The surface covered by this nanobody spans a helix, several strands and the adjoining loops of [ribosomal protein bS18]-alanine N-acetyltransferase from Gammaproteobacteria. It is largely hydrophobic, with acidic and basic side chains interspersed. All structures and effects on binding described here were computed by a predictive model rather than measured.

The target sequence was: MLTDPDFLPLRPMTEADLAAIMAIEARAFPFPWTARIFADCLKHHYSCWIYEENGVLTGYAAMMFVMDEMHLLNICIDPERQGKGLGSRLLSTLERIARAANATMCFLEVRQSNFSAIRLYLNTGFNEIGVRKGYYPALVGREDAIVMAKTLL

The starting nanobody, a VHH of 121 residues, was: EVQLVESGGGLVQPGGSLRLSCAASGFTVGDVFMAWYRQAPGKGRELVAGISSFDILYYADSVKGRFTISRDNAKNTLYLQMNSLRPEDTAVYYCAALVKEGDNSPPIWHWGQGTLVTVSS

This is the structural model for those sequences.
């Protein structure tokens, strides 16, 4: 019953979560990760987290650390359960985990067309630092990624 | 398919220099985090130097001021310039890259086969 408005209670992801994750992932993204991709993150000991509301999986994320860099690989709040700043609160909680792991910077890639995610990242202190041409698959050709970064300290 | 091929190792006297190269294929070296790791006999693998896709440089304390990591995007090659070599630098040196195996997937570490550096009189 923690009511901290800036953060979410998270638990470690396990393979038992993958079916519920995939039910959300398939609805949330035009080119969703596969269950195998999530399983690979667990196998490689990446930092993977679950947010539940009343026992119902509502959000999840995967990130990894290299040196003092946190790389945000996937972040999602169930589209049918969005609101109350859940995306921002999830991201803030991941940043807290990253600081505890001695990260000083966060990096991410986001589709150029994902305006709502870009707005969220800008509003939480990320800045655009580059573009990776043709980074993402698309229905026609490929789509560029915006590369964004944030200093944690 | 991702391949990393190290070269430039060999026998050198203390105080000498060597330049290691890592020729990469299957990805662009400028787009990923790349690193040199080393493993001395009977020891674990340790980071020597790293370079991020944004040219942020990382060095182990034991090599700062002596080693320089760099890359040449036109040749798709990572380098390690090793100066003022010491017997403690004797190890197999590995090129490593953090590369996505397919579209819309997380990156994973890929490793070369290693090149031996021996610093001995």
């Amino acid at each position: 019953m923690l009511t901290d408005p800036d953060f979410l209670p998270l638990r470690p992801m396990t393979e038992a979560d993958l079916a519920a994750i995939m039910a959300i992932e398939a609805r949330a993204f035009p080119f969703p990760w596969t269950a195998r991709i999530f399983a690979d993150c667990l196998k490689h000991h990446y930092s993977c987290w679950i947010y539940e509301e009343n026992g119902v999986l509502t959000g999840y994320a995967a990130m990894m650390f290299v040196m003092d860099e946190m790389h945000l690989l996937n972040i999602c709040i169930d589209p049918e359960r969005q609101g109350k700043g859940l995306g921002s609160r999830l991201l803030s909680t991941l940043e807290r985990i990253a600081r505890a792991a001695n990260a000083t910077m966060c990096f991410l890639e986001v589709r150029q067309s994902n305006f709502s995610a870009i707005r969220l990242y800008l509003n939480t202190g990320f800045n655009e630092i580059g573009v990776r041409k043709g980074y993402y698959p698309a229905l026609v050709g490929r789509e560029d990624a915006i590369v964004m970064a944030k200093t944690l300290l | 398919e991702v391949q990393l091929v190290e070269s430039g190792g060999g026998l050198v006297q203390p105080g000498g220099s060597l330049r290691l190269s890592c020729a990469a294929s299957g990805f662009t070296v400028g787009d990923v985090f790349m690193a040199w790791y080393r493993q001395a006999p009977g020891k674990g693998r340790e980071l020597v130097a790293g370079i991020s896709s944004f040219d942020i440089l990382y060095y182990a304390d034991s090599v700062k001021g002596r080693f320089t990591i760099s890359r040449d995007n036109a040749k798709n090659t990572l380098y390690l310039q090793m100066n003022s070599l010491r017997p403690e630098d004797t190890a197999v040196y590995y090129c490593a890259a953090l590369v996505k195996e397919g579209d819309n997937s997380p990156p994973i570490w890929h490793w070369g086969q290693g090149t031996l550096v021996t610093v001995s009189s």

Numbering is sequential along each chain and follows no antibody scheme. In the starting model, CDR1 and CDR2 lay against the target's strands and the turn containing its Met67, while CDR3 reached from the strands to the helix bearing target Ile37, Cys41 and His44. Each design was made from, and compared with, the best nanobody so far, termed the working design.

Design 1 carried Y58H in CDR2, where Tyr58 had rested against target Met67 and Glu69 and hydrogen-bonded to Asp68 and Glu69. Relative to the starting nanobody, predicted binding was equivalent, and the mutation was not kept. His58 lost the bond to target Asp68 but preserved the other contacts, suggesting that a smaller polar ring could do much the same job.

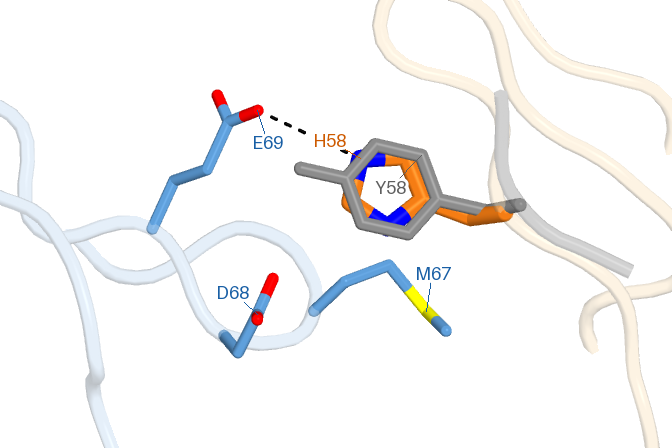
Y58H beside target Met67, Asp68 and Glu69, with the old side chain in gray, the new one in orange and target residues in blue. Each close-up shows one of several predicted models, with close polar atoms joined by dashes; only those that persist from model to model count as bonds in the text.

Design 2 combined F33A in CDR1 with F54Y in CDR2. Phe33 had contacted target Val66, Met67 and Glu69, and Phe54 had covered a hydrophobic patch formed by target Phe107, Ile129 and Val147. The pair appeared to have no effect on modelled binding and was set aside. Ala33 only grazed the target, whereas Tyr54 stayed on the patch and hydrogen-bonded to target Glu109. Binder Ser52 gained a bond to target Glu69, and binder Tyr58 settled against target Asp68. Either the ring at position 33 contributed little or these gains offset its removal.

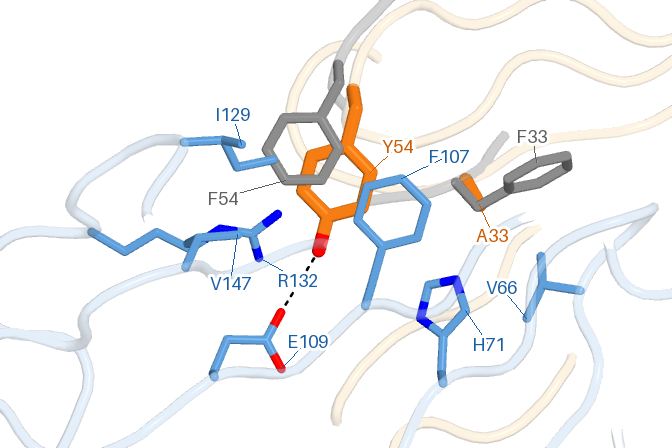
F33A and F54Y with nearby target residues, including Val66, Phe107, Glu109, Ile129 and Val147.

Design 3 introduced K100I and N104F in CDR3. Lys100 had lain against target Tyr135 and hydrogen-bonded to it, while Asn104 had bonded to the backbone of target Phe31 and Pro32 and, through its own backbone, to target Trp33. For this nanobody, the pair was predicted to hinder binding and was dropped. Ile100 still touched target Tyr135, and Phe104 met target Phe31, Trp33, Tyr136 and Pro137, but the hydrogen bonds were gone and binder Ser105 had left target Ile37. The added nonpolar contact apparently did not repay these losses, although the two mutations could not be separated.

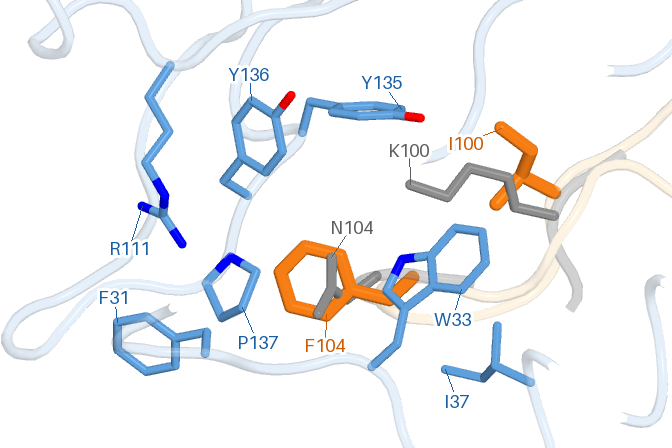
K100I and N104F among target Phe31, Trp33, Tyr135, Tyr136 and Pro137.

Design 4 carried F54Y alone, adding a hydroxyl to the ring that covered target Phe107, Ile129 and Val147. The upshot was a variant expected to bind about as well as the starting nanobody, which remained the working design. Tyr54 kept the hydrophobic contacts and hydrogen-bonded to target Arg132. Such a bond may yield little when both partners must give up water to form it.

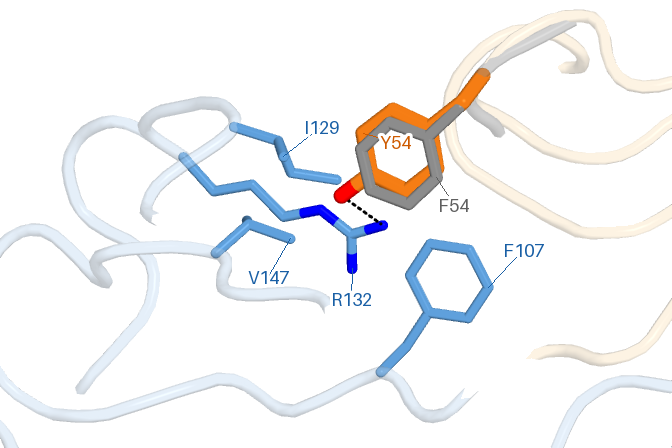
F54Y against target Phe107, Ile129, Arg132 and Val147.

Design 5 paired F54Y, on the same patch, with N104D, which replaced the amide that had bonded to the backbone of target Phe31 and Pro32 with a carboxylate. Against the starting nanobody, computed binding was far better, and this became the working design. Tyr54 behaved as in design 4, while Asp104 exchanged the asparagine's bonds for one to target Thr34. Binder Pro106 gained contact with target Asp40, although Lys100 lost its bond to target Tyr135 and Ser105 eased away from target Ile37. Because F54Y alone had been neutral, the gain pointed to N104D, at least alongside Tyr54. A negative charge may suit the start of the target helix, near its Arg36.

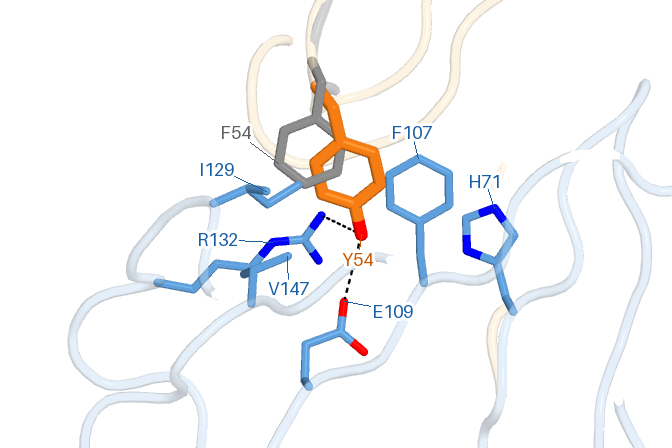
F54Y with surrounding target residues, including Phe107, Ile129, Arg132 and Val147.

Design 6 carried D31E in CDR1 and P106L in CDR3. The backbone of Asp31 had hydrogen-bonded to target Arg132, and Pro106 had sat against target Ile37, Asp40 and Cys41. In the model, the pair appeared to impair binding severely, and it was discarded. Glu31 kept the backbone bond, and Leu106 kept the helix contacts and added target Tyr46, so the contacts did not explain the decline. Loss of proline's restraint on the loop was one possibility, but neither mutation was tested alone.

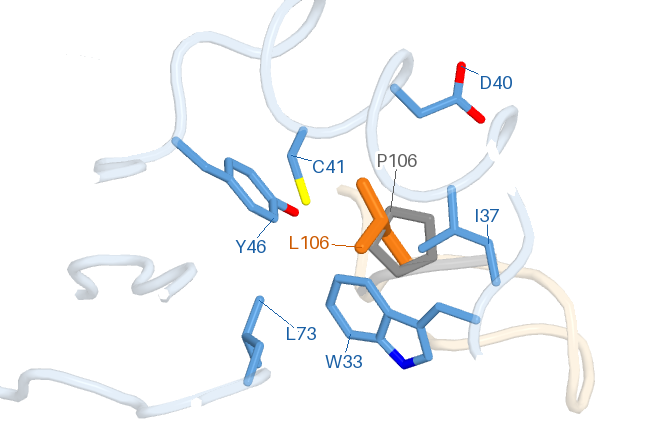
P106L beside target Ile37, Asp40, Cys41 and Tyr46.

Design 7 placed L98P at the base of CDR3, where Leu98 had contacted target Met64. In this background, the mutation was predicted to hinder binding greatly and was not retained. Pro98 still reached target Met64, but binder Phe33 and Tyr58 no longer pressed on target Glu69, and Tyr54 lost its bond to target Arg132. Proline lacks a backbone NH and fits poorly in strands, so it may have distorted the loop's base and shifted neighbouring contacts.

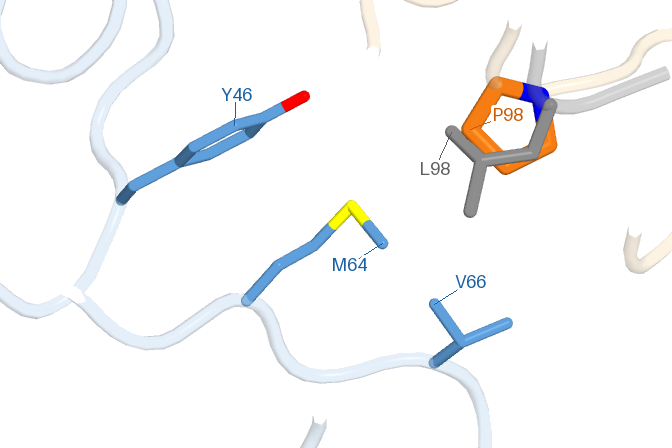
L98P near target Tyr46, Met64 and Val66.

Design 8 carried D104S, removing the carboxylate that had hydrogen-bonded to target Thr34. The resulting variant was expected to bind less well, and Asp104 was kept. Ser104 merely brushed target Ile37, and the bond from binder Tyr54 to target Arg132 also disappeared. A short, neutral side chain probably could not reproduce the reach or charge of aspartate.

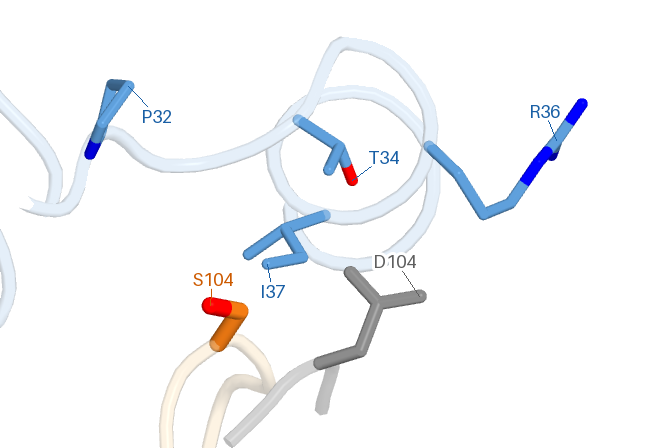
D104S near target Pro32, Thr34, Arg36 and Ile37.

Design 9 made I56V in CDR2, where Ile56 had only glancing contact with target Glu69, Met105 and Phe107. Compared with the working design, predicted binding was about the same, so isoleucine stayed. Val56 made no persistent contact with the target, consistent with a peripheral position where a methyl group mattered little.

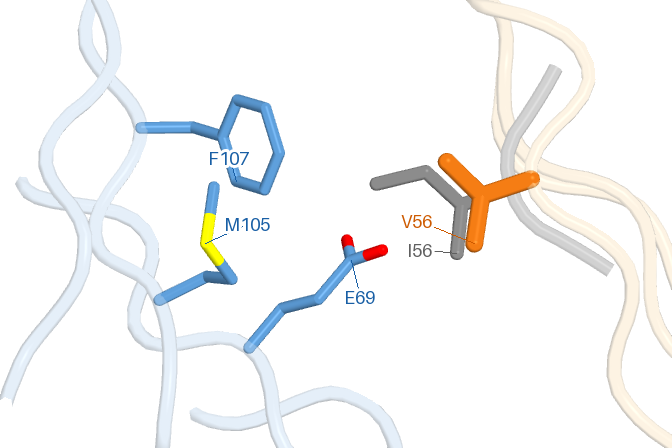
I56V beside target Glu69, Met105 and Phe107.

Design 10 combined F33Y and Y58V. Both original rings had rested on target Met67 and Glu69, with Phe33 also touching target Val66 and Tyr58 hydrogen-bonding to target Glu69. The combination appeared to weaken modelled binding sharply and was dropped. Tyr33 kept target Val66 but left Met67 and Glu69, bonding instead to target His71. Val58 retained only target Met67, and binder Asp31 lost its bond to target Arg132. Withdrawal of both side chains from target Glu69 was a plausible cause, although the share of each mutation was unknown.

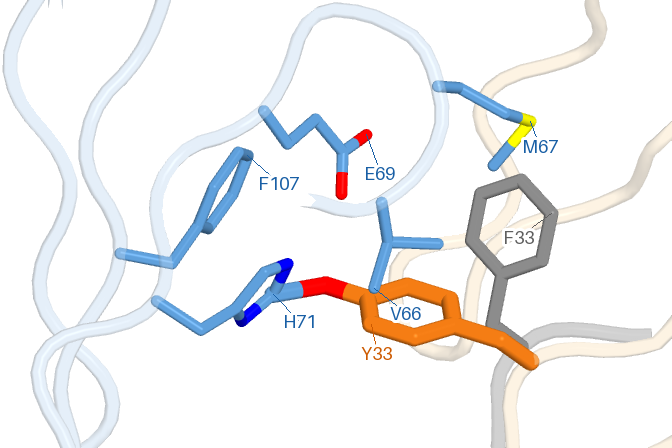
F33Y among target Val66, Met67, Glu69 and His71.

Design 11 carried S53A in CDR2, where Ser53 had hydrogen-bonded to target Arg132. For this nanobody, the mutation was predicted to help binding, and it joined F54Y and N104D in the working design. Ala53 had no lasting contact with the target, leaving the gain unexplained by contacts. The serine hydroxyl may have cost more to desolvate than its bond returned.

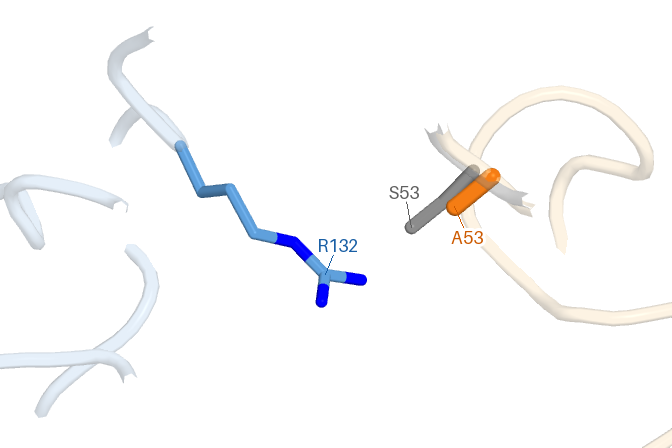
S53A next to target Arg132.

Design 12 introduced P106Y at the proline lying on target Ile37, Asp40 and Cys41. The outcome was a variant computed to bind far worse, and proline was retained. Tyr106 kept those contacts, added target Trp33 and Tyr46 and hydrogen-bonded to target Asp40. Binder Tyr58 and Lys100 also gained contacts, but Ile108 came away from target His44. As in design 6, a larger residue touched more of the target to no benefit, suggesting that the loop needed proline's compact, rigid shape.

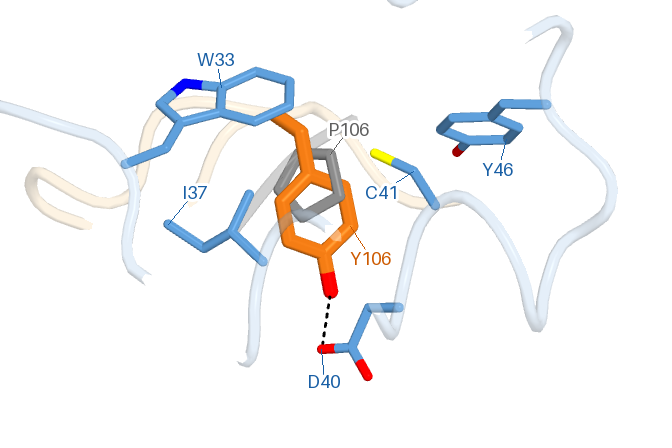
P106Y against target Trp33, Ile37, Asp40, Cys41 and Tyr46.

Design 13 carried I108L in CDR3, where Ile108 had leaned on target His44. Relative to the working design, modelled binding was equivalent, and the mutation was not adopted. Leu108 made the same contact, so side-chain branching seemed unimportant here.

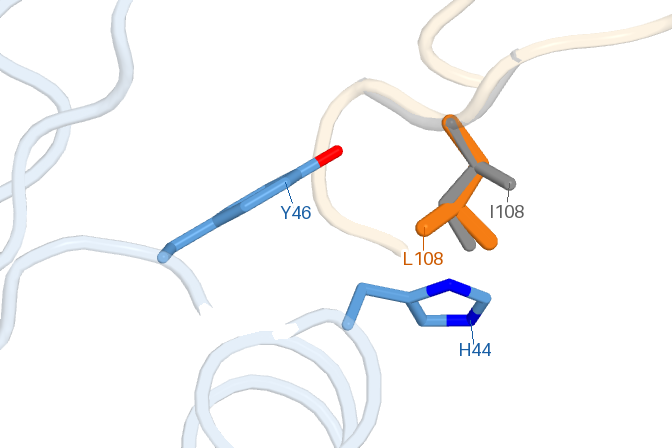
I108L beside target His44 and Tyr46.

Design 14 made P107Y in CDR3. Pro107 had nestled against target Met64 and Leu73, with its backbone hydrogen-bonded to target Tyr46. The mutation appeared to impair predicted binding greatly and was discarded. Tyr107 preserved these interactions and bonded to target Tyr135, and CDR2 gained bonds to target Glu69 and Glu109. However, binder Pro106 lost target Ile37 and Cys41, and Asp31 lost its bond to target Arg132. The larger ring probably levered the adjacent proline away from the helix.

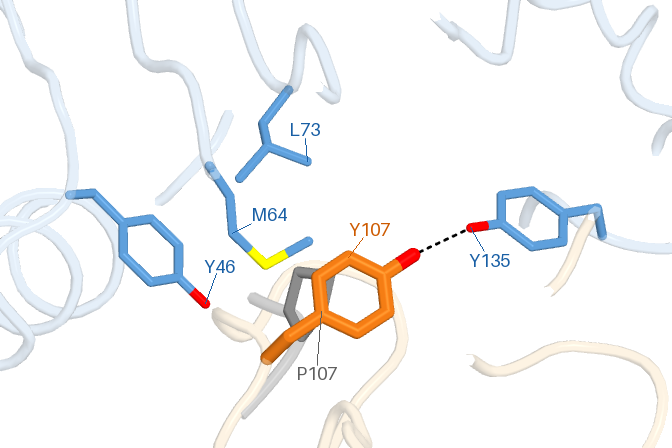
P107Y among target Tyr46, Met64, Leu73 and Tyr135.

Design 15 combined P107W, at the same site on target Met64 and Leu73, with W109Y, where Trp109 had covered target Val66. In this background, the pair was predicted to hinder binding severely and was not kept. Trp107 held the backbone bond but lost target Leu73, and Tyr109 only skimmed target Val66. Despite gains elsewhere, binder Phe33 left target Glu69, and Pro106 again lost target Ile37 and Cys41. That recurrence suggested that bulk at position 107 displaced the loop, although W109Y may also have contributed.

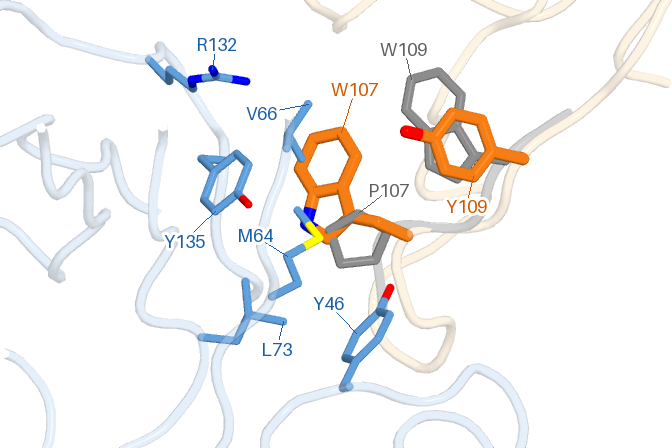
P107W and W109Y with target Tyr46, Met64, Val66 and Leu73.

Design 16 carried Y54I and S105V. Tyr54 had covered target Phe107, Ile129 and Val147, while Ser105 in CDR3 had lightly touched target Ile37. The net result was a variant expected to bind much less well, and both mutations were dropped. Ile54 no longer reached target Val147. Val105 settled onto target Ile37, and binder Lys100 and Asp104 gained hydrogen bonds, but Pro106 lost target Asp40. Incomplete coverage of the patch, a rearranged CDR3 or both could have been responsible.

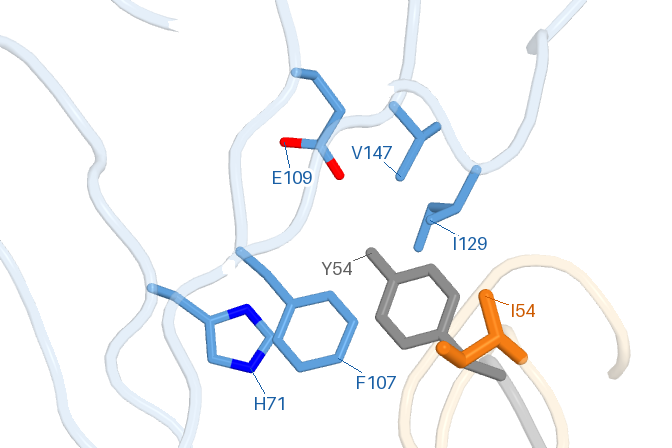
Y54I near target Phe107, Ile129 and Val147.

Design 17 introduced D104F. In the current working design, Asp104 lay only loosely against target Thr34, Arg36 and Ile37. The mutation appeared to reduce computed binding greatly and was not retained. Phe104 rested on target Ile37 while binder Pro106 lost that contact, and Leu98 gained one with target Val66. The ring may have competed with the proline for the helix, and removing the charge may have cost an attraction that required no close contact.

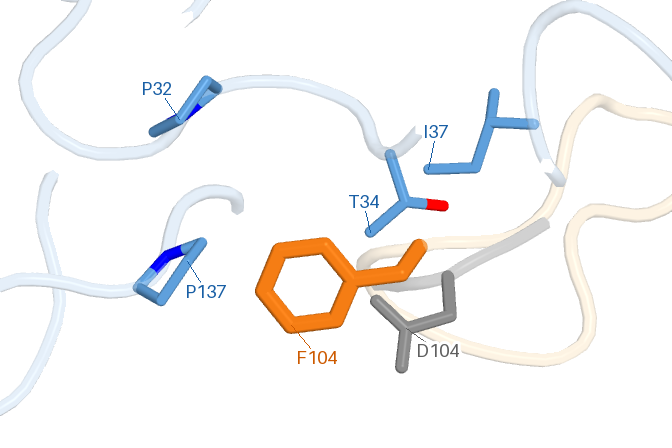
D104F beside target Pro32, Thr34, Ile37 and Pro137.

The best nanobody overall was design 11, carrying S53A, F54Y and N104D. It was predicted to bind far better than the starting nanobody, and its interface was modelled with confidence.

Its sequence was: EVQLVESGGGLVQPGGSLRLSCAASGFTVGDVFMAWYRQAPGKGRELVAGISAYDILYYADSVKGRFTISRDNAKNTLYLQMNSLRPEDTAVYYCAALVKEGDDSPPIWHWGQGTLVTVSS

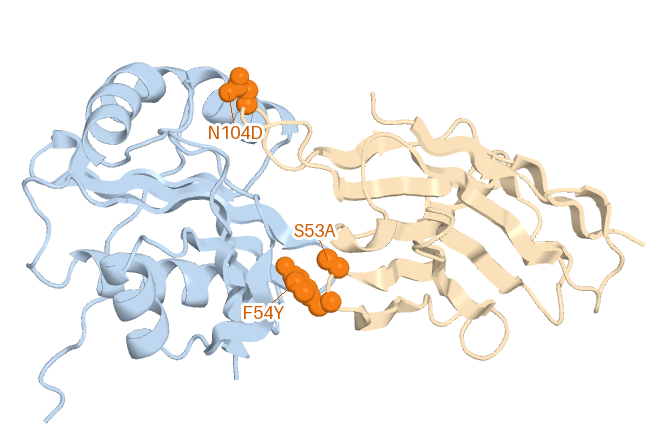
The final complex, with the target in pale blue, the nanobody in pale orange and the side chains of Ala53, Tyr54 and Asp104 as orange spheres.

Taken together, the predictions favored a compact CDR3, with binder Pro106 on target Ile37, Asp40 and Cys41, and Pro107 on target Met64 and Leu73 with its backbone bonded to target Tyr46. Hydrophobic binder residues flanked this pair: Leu98 on target Met64, isoleucine or leucine at 108 on target His44, and Trp109 on target Val66. Aspartate was preferred at binder position 104, near the start of the target helix. The salt bridge from binder Asp103 to target Arg142 was present in both the starting and final designs but was not tested. In CDR2, the predictions favored alanine over serine at 53 and were consistent with an aromatic ring at 54 spanning target Phe107, Ile129 and Val147, and a hydrogen-bonding ring at 58 facing target Met67 and Glu69. They disfavored bulky replacements for either proline, proline at 98, serine or phenylalanine at 104, and the pairs F33Y with Y58V and Y54I with S105V. Added contacts alone were a poor guide to predicted binding, particularly when they came at the expense of CDR3's seating on the target helix.